# A nanobody against a HicA-related protein

One arginine stood out at this site, a long, positively charged side chain on a helix, among mostly small or nonpolar neighbours. It belonged to our target, a HicA-related toxin-antitoxin protein from Hyphomicrobiales.

The target sequence was: MPLPGEDAGAPVPMSSKRLEKMRTNPRNDWTIEDIVKVCRDLGMNCHRPSSGSHYTVSSGFLVGALTVPYKRPIKPVYIRQLVSLADAHVRASSGGAGE

The starting nanobody was: DVQLVESGGGLVQAGGSLRVSCAASGRISSDYIVGWFRQAPGKEREFVAAISLGLGLTYYADSVKGRFTISRDSAKNTVYLQMNSLKPEDTAVYYCAAGRGNFIPKSGRADEYDYWGQGTQVTVSS

The predicted pose of the binder on its target:
């Protein structure tokens, strides 16, 4: 694992290997924990309301939210929507970064 | 290529209403957002409203919220901006823009949109 001092002058690119696997195989056995990990990797919000059977995925840079039922496996339509949201999130954060 | 053509601009008295249209040709799909921007003389282009074609999400600049409504007619591949309670400060050239994606950037930045129409003039007289 890279440690402090390694290429400190450049921002770390936002990326997620799990997201790329989701892009190529949205029909895989994906879980809500996989979505949470993608959100953590990319700096997106992933939140379970205090009541209800779903998670909300959103970005501070974007209007809208994805509502995902937690039942395993997560249906491919939600995986494809997550990929779309994540791509827009990364683009929006890159344009605004003081890099 | 996507081509966008605005229409419906004109002269209207303050308090009046006007609907501008953005007709899209080419390969516009549910993976697009369509936005309206406007530019008054001597001012920078500013965001007005946007709609997500795939998700039906809408987003409005604070200055037009409650007065303007963005909508679409997928059968005609057309996006509308209904402008009610018009004010002289709404006078501008209105541009239609399209960008790839399903979620609308909050920044309102023009560089999030890849395709642009040539604009339609809206003039609101006092």
């Amino acid at each position: 694992m890279p440690l402090p001092g390694e290429d400190a002058g450049a921002p770390v690119p936002m990326s997620s290997k799990r997201l790329e696997k989701m892009r190529t195989n949205p029909r895989n056995d994906w879980t809500i924990e996989d979505i949470v990990k993608v959100c953590r990797d990319l700096g997106m919000n992933c939140h379970r309301p205090s009541s209800g059977s779903h998670y909300t995925v959103s970005s501070g840079f974007l209007v809208g939210a994805l509502t995902v039922p937690y039942k395993r496996p997560i249906k491919p339509v939600y995986i494809r929507q997550l990929v779309s949201l994540a791509d827009a999130h990364v683009r929006a954060s890159s344009g605004g970064a003081g890099e | 290529d996507v081509q966008l053509v605005e229409s419906g601009g004109g002269l209207v008295q303050a308090g009046g209403s006007l609907r501008v249209s953005c007709a899209a040709s080419g390969r516009i799909s549910s993976d697009y957002i369509v936005g309206w921007f406007r530019q008054a003389p001597g001012k920078e282009r500013e965001f007005v409203a946007a709609i997500s074609l795939g998700l039906g999400l809408t987003y409005y600049a604070d200055s037009v919220k409650g007065r303007f409504t963005i909508s679409r007619d997928s059968a005609k591949n057309t996006v509308y901006l209904q402008m009610n309670s018009l004010k002289p400060e709404d006078t501008a050239v209105y541009y239609c823009a399209a960008g790839r994606g399903n979620f609308i950037p909050k920044s309102g930045r023009a560089d999030e949109y890849d395709y642009w129409g040539q604009g339609t003039q809206v003039t609101v007289s006092s």

Every structure and every effect on binding here came from computation, not experiment. Residues were numbered sequentially along each chain, with no antibody numbering scheme. Mutations were always in the binder, and each candidate was built on, and compared with, the best design so far, which I'll call the baseline.

## F103M/R109Y

We began in the binder's CDR3 loop. F103 lay against target L62, G64, S84 and L85, and R109 against target G95. Predicted binding under F103M/R109Y was severely impaired. The complex could not be modelled reliably. Losing the ring from its largely nonpolar seat was a plausible cause, though R109Y may have contributed.

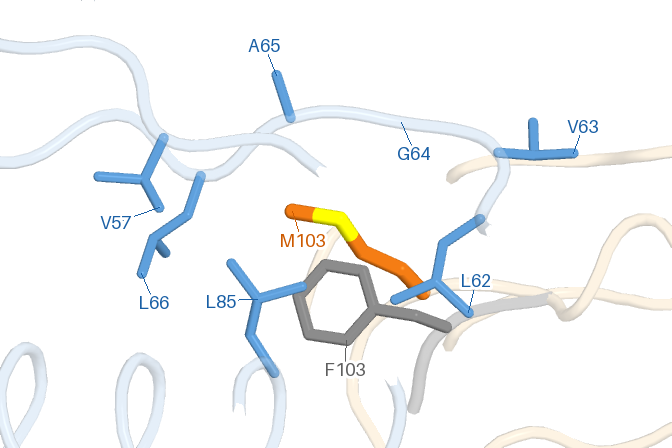
F103M is shown near target L62, G64 and L85, with the old side chain gray, the new one orange and target residues blue. Each close-up shows one of several predicted models, with close polar atoms joined by dashes; the text counts only contacts that most of the models share.

## F103S/I104M

This candidate changed F103 and its neighbour I104, which rested on target V63 and shared a backbone hydrogen bond with it. The F103S/I104M variant was predicted to engage the target far less strongly than the baseline. No dependable arrangement emerged. Serine probably covered too little of the target's leucines, though the methionine's share was unknown.

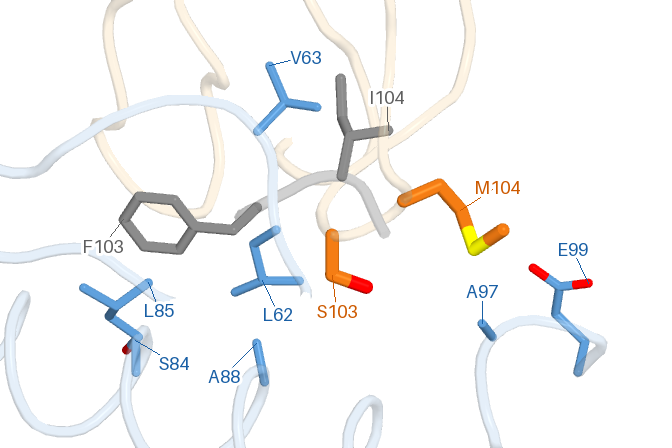
F103S/I104M is shown with target L62, V63 and L85.

## I104V/E112R

Besides I104 on target V63, this pair changed CDR3's E112, which formed a salt bridge with that helical arginine, target R91. I'd call I104V/E112R a predicted loser for binding. Valine kept isoleucine's contacts, and binder F103 reached target A88. R112 lay against target R91 and hydrogen-bonded to its backbone, but brought like charges together. Either that repulsion or the smaller valine could have cost something.

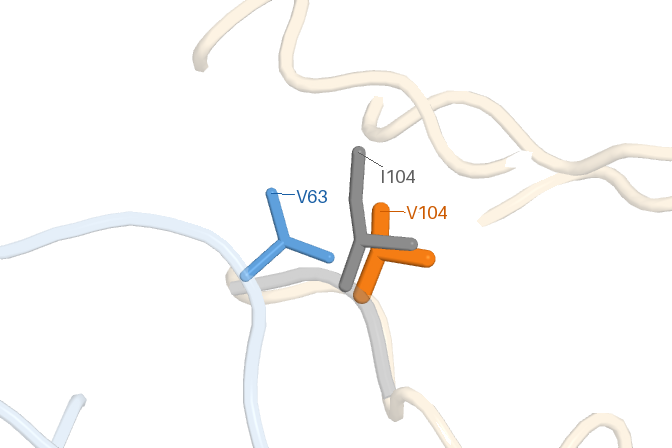
I104V is shown beside target V63.

## T58V/Y59E

In CDR2, T58 grazed target V63, while Y59 leaned on it. Variant T58V/Y59E behaved as a compromised binder in the model. Both replacements kept those contacts, but a charged glutamate was presumably a poorer cover for valine than an aromatic ring.

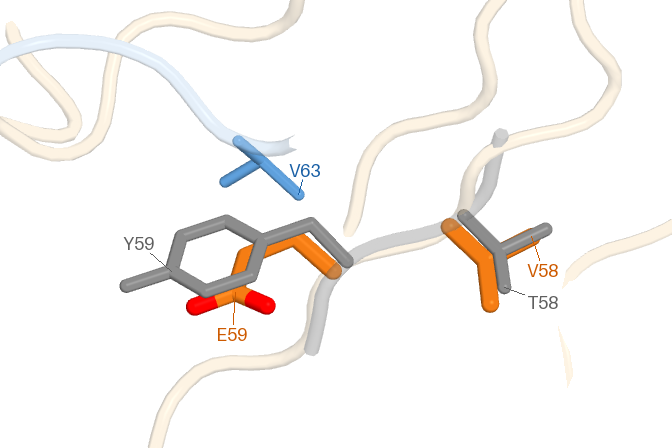
T58V/Y59E is shown with target V63.

## Y59I/I104F

Y59 and I104 both touched target V63, from different loops. The Y59I/I104F variant showed much poorer predicted binding. Its placement on the target was uncertain. Both new residues were hydrophobic, so I suspected that shape mattered here too.

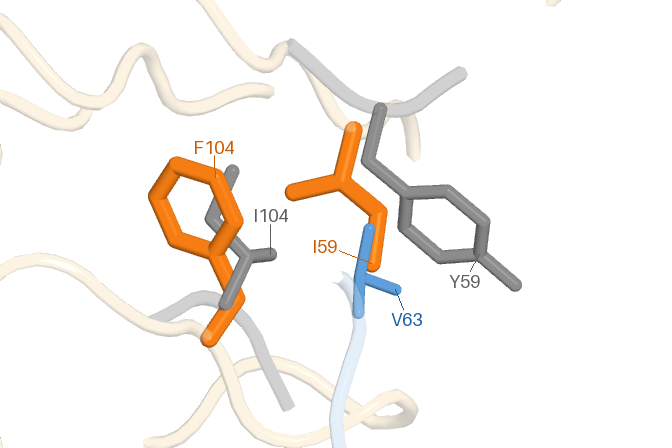
Y59I/I104F is shown around target V63.

## R100W/K106S

In CDR3, R100 only brushed target R91. K106 lay along target F61, L62 and V63, with a backbone hydrogen bond to F61. Computed binding under R100W/K106S was sharply impaired. Tryptophan still only brushed R91. Serine kept the backbone bond and added another to F61, but lost the packing against F61 and V63, suggesting that lysine's long carbon chain mattered.

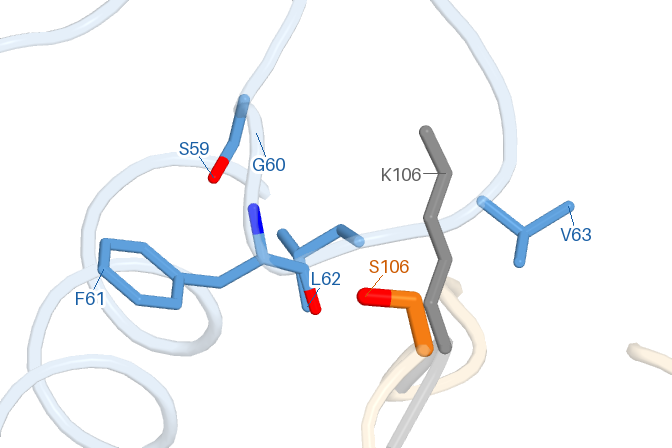
K106S is shown with target F61, L62 and V63.

## L55F/N102L

L55 in CDR2 had no lasting target contact, and N102 in CDR3 hydrogen-bonded to target S84. The L55F/N102L variant was predicted to engage the target more strongly, and became the baseline. Both new side chains met target Q81, and leucine also covered S84. Binder F103 gained target A65, and K106 bonded to the backbone of target G60. The added packing apparently outweighed the lost bond to S84.

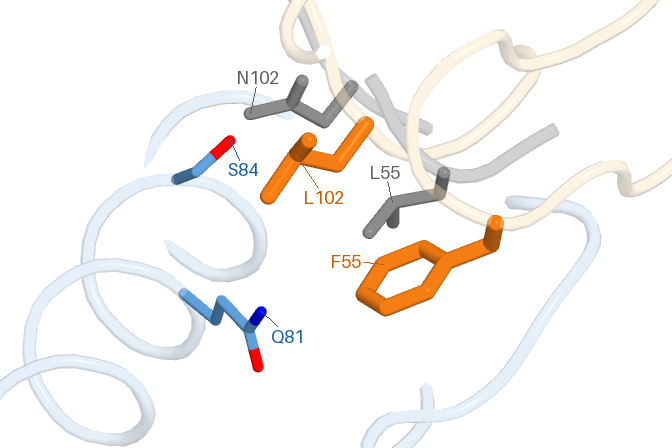
L55F/N102L is shown with target Q81 and S84.

## F103P/R109S

F103 now sat among target L62, G64, A65, L66 and L85, and R109 hydrogen-bonded to the backbone of target G95. I'd call F103P/R109S a heavy loser for predicted binding. The model found no convincing complex. Proline lacks phenylalanine's reach and restricts the backbone, and serine may have been too short to replace arginine.

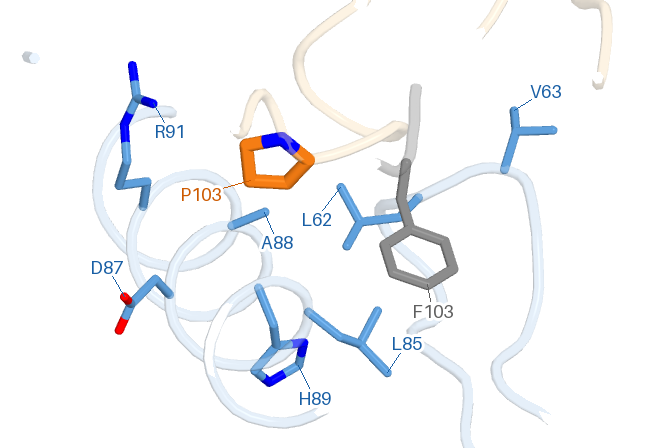
F103P is overlaid on the baseline pose, near target L62, L85 and A88.

## L57N/D111N

CDR2's L57 rested on target G64, and CDR3's D111 skimmed target R91. Variant L57N/D111N behaved about like the baseline in the prediction, and was not kept. N57 grazed target V63, N111 grazed target G95, and binder K106 lost its bond to target G60. Both mutated positions looked peripheral.

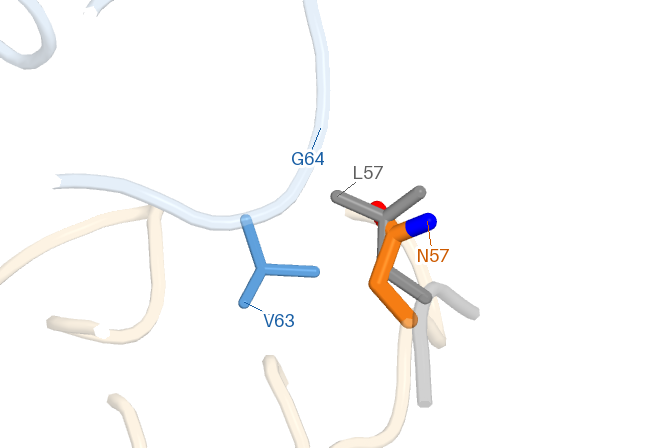
L57N is shown with target V63 and G64.

## L57V/D111G

The same residues changed again, L57 from its place on target G64 and D111 from the edge of target R91. The L57V/D111G variant showed essentially unchanged predicted binding, so the baseline stayed. Valine touched target V63 and G64, while glycine made no regular contact. Neither original side chain seemed essential.

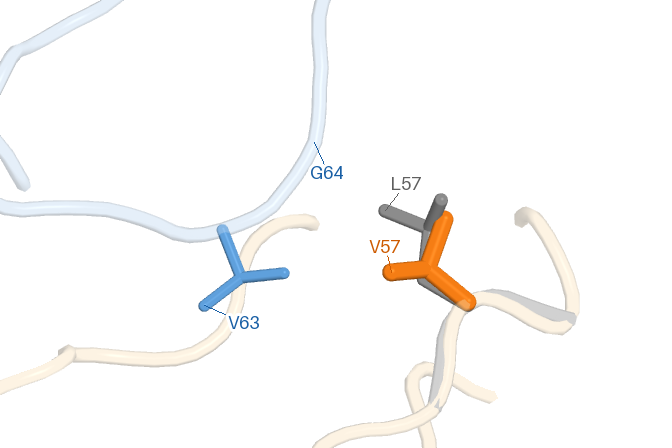
L57V is shown with target V63 and G64.

## G54L/P105F

G54 in CDR2 made no sustained contact, and P105 in CDR3 only skimmed target F61 and L62. Predicted binding under G54L/P105F was improved, and both mutations were carried forward. Leucine just reached target Q81. Phenylalanine settled against target L62, A88, R91 and A92, and binder R109 gained a bond to R91's backbone. The ring probably filled an underused nonpolar patch, since even arginine offers a hydrocarbon stem.

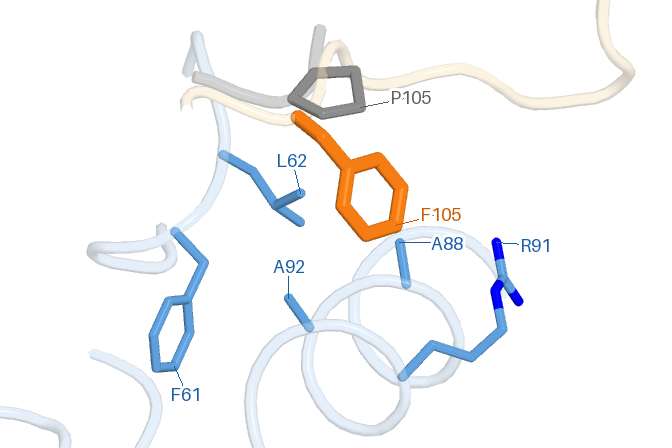
P105F is shown with target L62, A88, R91 and A92.

## F55N/K106V

F55 now touched target Q81 only lightly. K106 ran along target G60 through V63, bonding to the backbones of G60 and F61. The F55N/K106V variant was expected to engage the target far less strongly than the baseline. It had no trustworthy placement. Short, branched valine probably could not span that loop, although a ring was lost too.

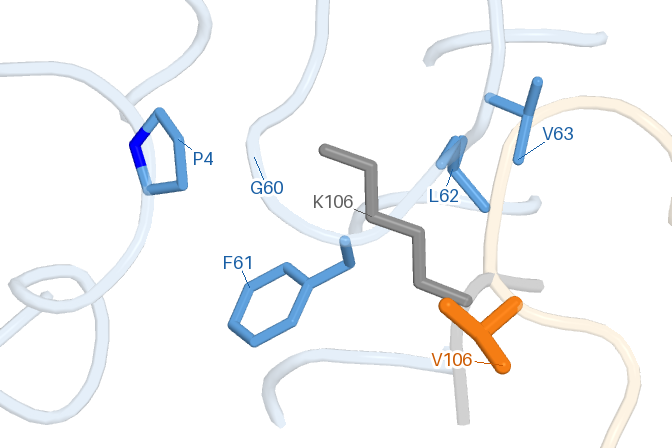
K106V is overlaid on the baseline pose, with target G60, F61, L62 and V63.

## L102R/K106G

L102 covered target Q81 and S84, and K106 followed the target loop around F61. I'd call L102R/K106G a major loser for modelled binding. The predicted complex was unreliable. Glycine removed the lysine side chain, and arginine put charge where leucine had packed; either might have been enough.

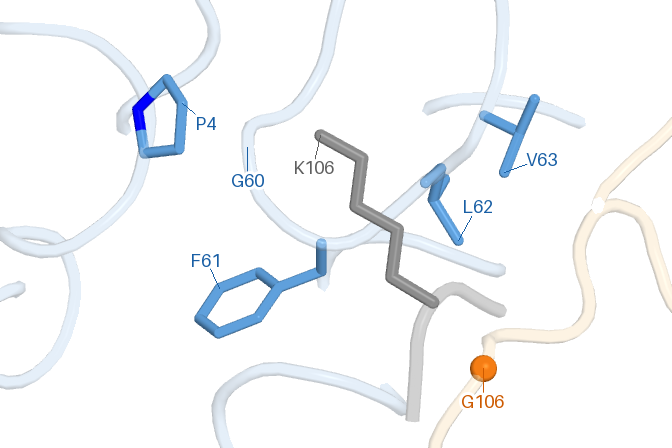
K106G is overlaid on the baseline pose, with target G60, F61, L62 and V63.

## I104M/K106Q

I104 and K106 supplied the backbone hydrogen bonds to target V63 and F61. Variant I104M/K106Q behaved as a severely compromised binder in the calculation. Again the binding arrangement was unresolved. Even these fairly conservative swaps may have disturbed the fit that held the backbones together.

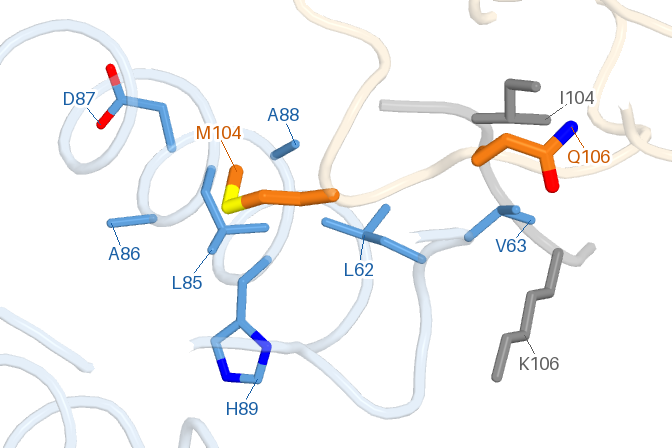
I104M/K106Q is overlaid on the baseline pose, near target L62, V63 and L85.

## L57V/E112R

L57 still rested on target G64, and E112 still formed its salt bridge with target R91. The L57V/E112R variant showed better predicted binding and became the baseline. V57 merely grazed target V63, and binder R112 and R109 both sat near R91's like charge. Binder F55 settled onto target Q81, and binder D111's backbone bonded to R91. These contacts did not clearly explain the gain, and each mutation had appeared earlier, in other pairings, without one.

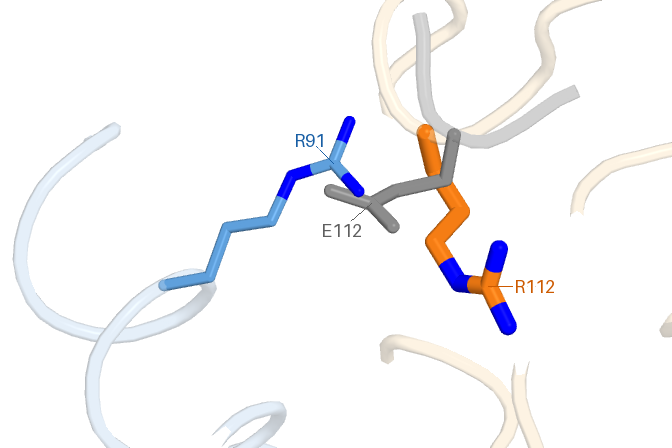
E112R is shown beside target R91.

## L54G/Y59Q

L54 lightly touched target Q81, and Y59 leaned on target V63. Modelled binding under L54G/Y59Q was impaired. Glycine lost the contact, glutamine stayed on V63, and binder R109 no longer sat near target R91's charge. As with glutamate, a polar side chain was probably a poor substitute for tyrosine, though losing leucine may also have counted.

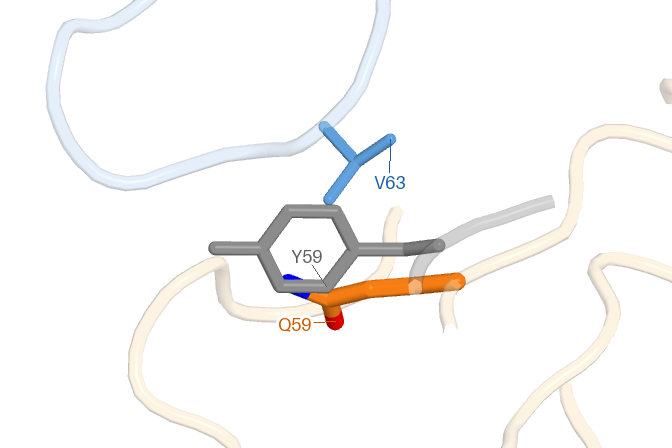
Y59Q is shown beside target V63.

## F103W/F105R

F103 lay against target L62, S84 and L85, and F105 against target L62, A88, R91 and A92. The F103W/F105R variant was predicted to engage the target less strongly than the baseline. Tryptophan stayed seated, reaching target A65, L66 and A88 and hydrogen-bonding to S84. R105 lost the ring's packing and faced R91's positive charge, while binder R109 lost its hold on target R91 and G95. Arginine looked the likelier culprit.

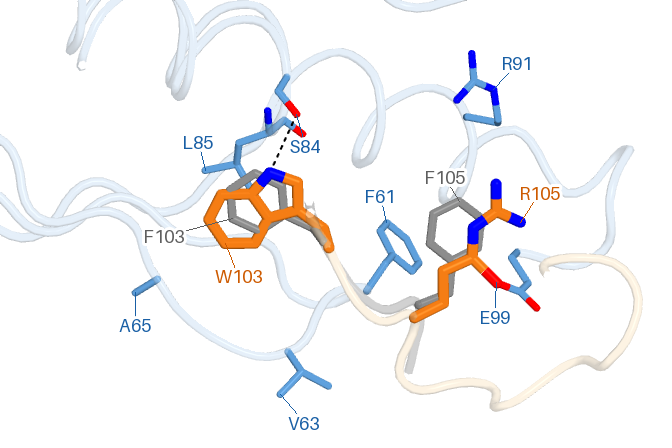
F103W/F105R is shown with target S84, L85 and R91.

## F55V/F105E

F55 rested on target Q81, and F105 on the patch between target L62 and R91. I'd call F55V/F105E a big loser for predicted binding. Valine lost Q81, and glutamate kept only L62 and A92, forming no salt bridge with R91. Contacts around binder V57 and F103 shifted, and binder R109 lost its bond to R91. The patch seemed to favor nonpolar bulk over either charge.

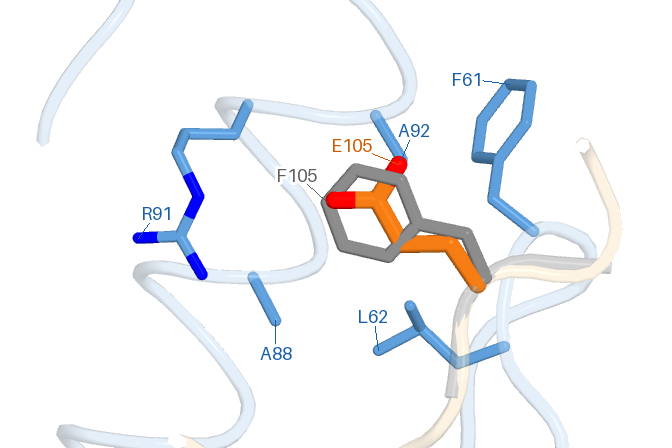
F105E is shown with target L62, A88, R91 and A92.

## L102N/F105P

This candidate restored the starting residues at L102, on target Q81 and S84, and at F105, between target L62 and R91. Variant L102N/F105P behaved as a badly compromised binder in the model. Asparagine regained its bond to S84, but proline only skimmed target F61 and L62. Binder R112 gained contact with target R91, while R109 let go of R91 and G95. The hydrogen bonds apparently could not replace the lost packing.

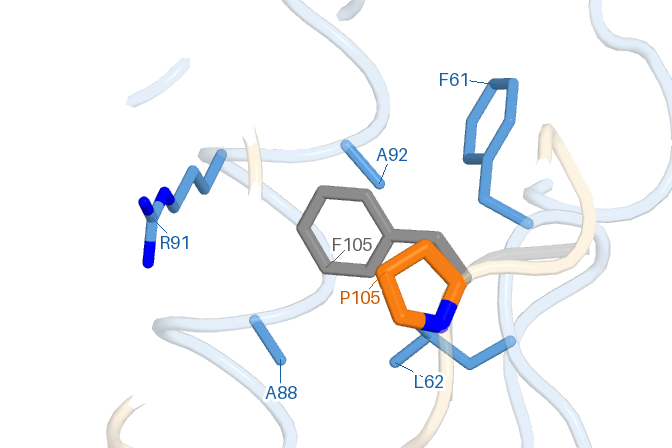
F105P is shown with target F61, L62, A88, R91 and A92.

## What this target wanted

The best design carried G54L/L55F/L57V/N102L/P105F/E112R. It had a confidently modelled interface and far better predicted binding than the start.

Its sequence was: DVQLVESGGGLVQAGGSLRVSCAASGRISSDYIVGWFRQAPGKEREFVAAISLLFGVTYYADSVKGRFTISRDSAKNTVYLQMNSLKPEDTAVYYCAAGRGLFIFKSGRADRYDYWGQGTQVTVSS

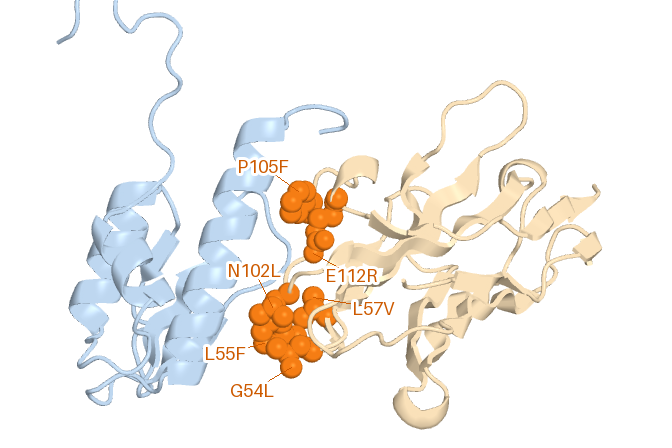
The final complex is shown with the target pale blue, the binder pale orange and the mutated side chains as orange spheres.

Mutations always came in pairs, so single-position lessons remained inferences. The predictions favored an interface carried by binder residues 102 to 106. That meant leucine at 102 against target Q81 and S84, an aromatic ring at 103 over target L62 and L85, and phenylalanine at 105 against target L62, A88, R91 and A92. It also meant keeping I104 and the long K106, whose backbones paired with target V63 and F61.

In CDR2, the predictions favored rings at 55 and 59, covering target Q81 and V63. Binder positions 57 and 111 were tolerant, and the salt bridge from 112 was dispensable. What they disfavored was shrinking 103 or 106, reshaping 104, making 59 more polar, or putting proline or either charge at 105. Target R91 seemed best met with a ring laid against it.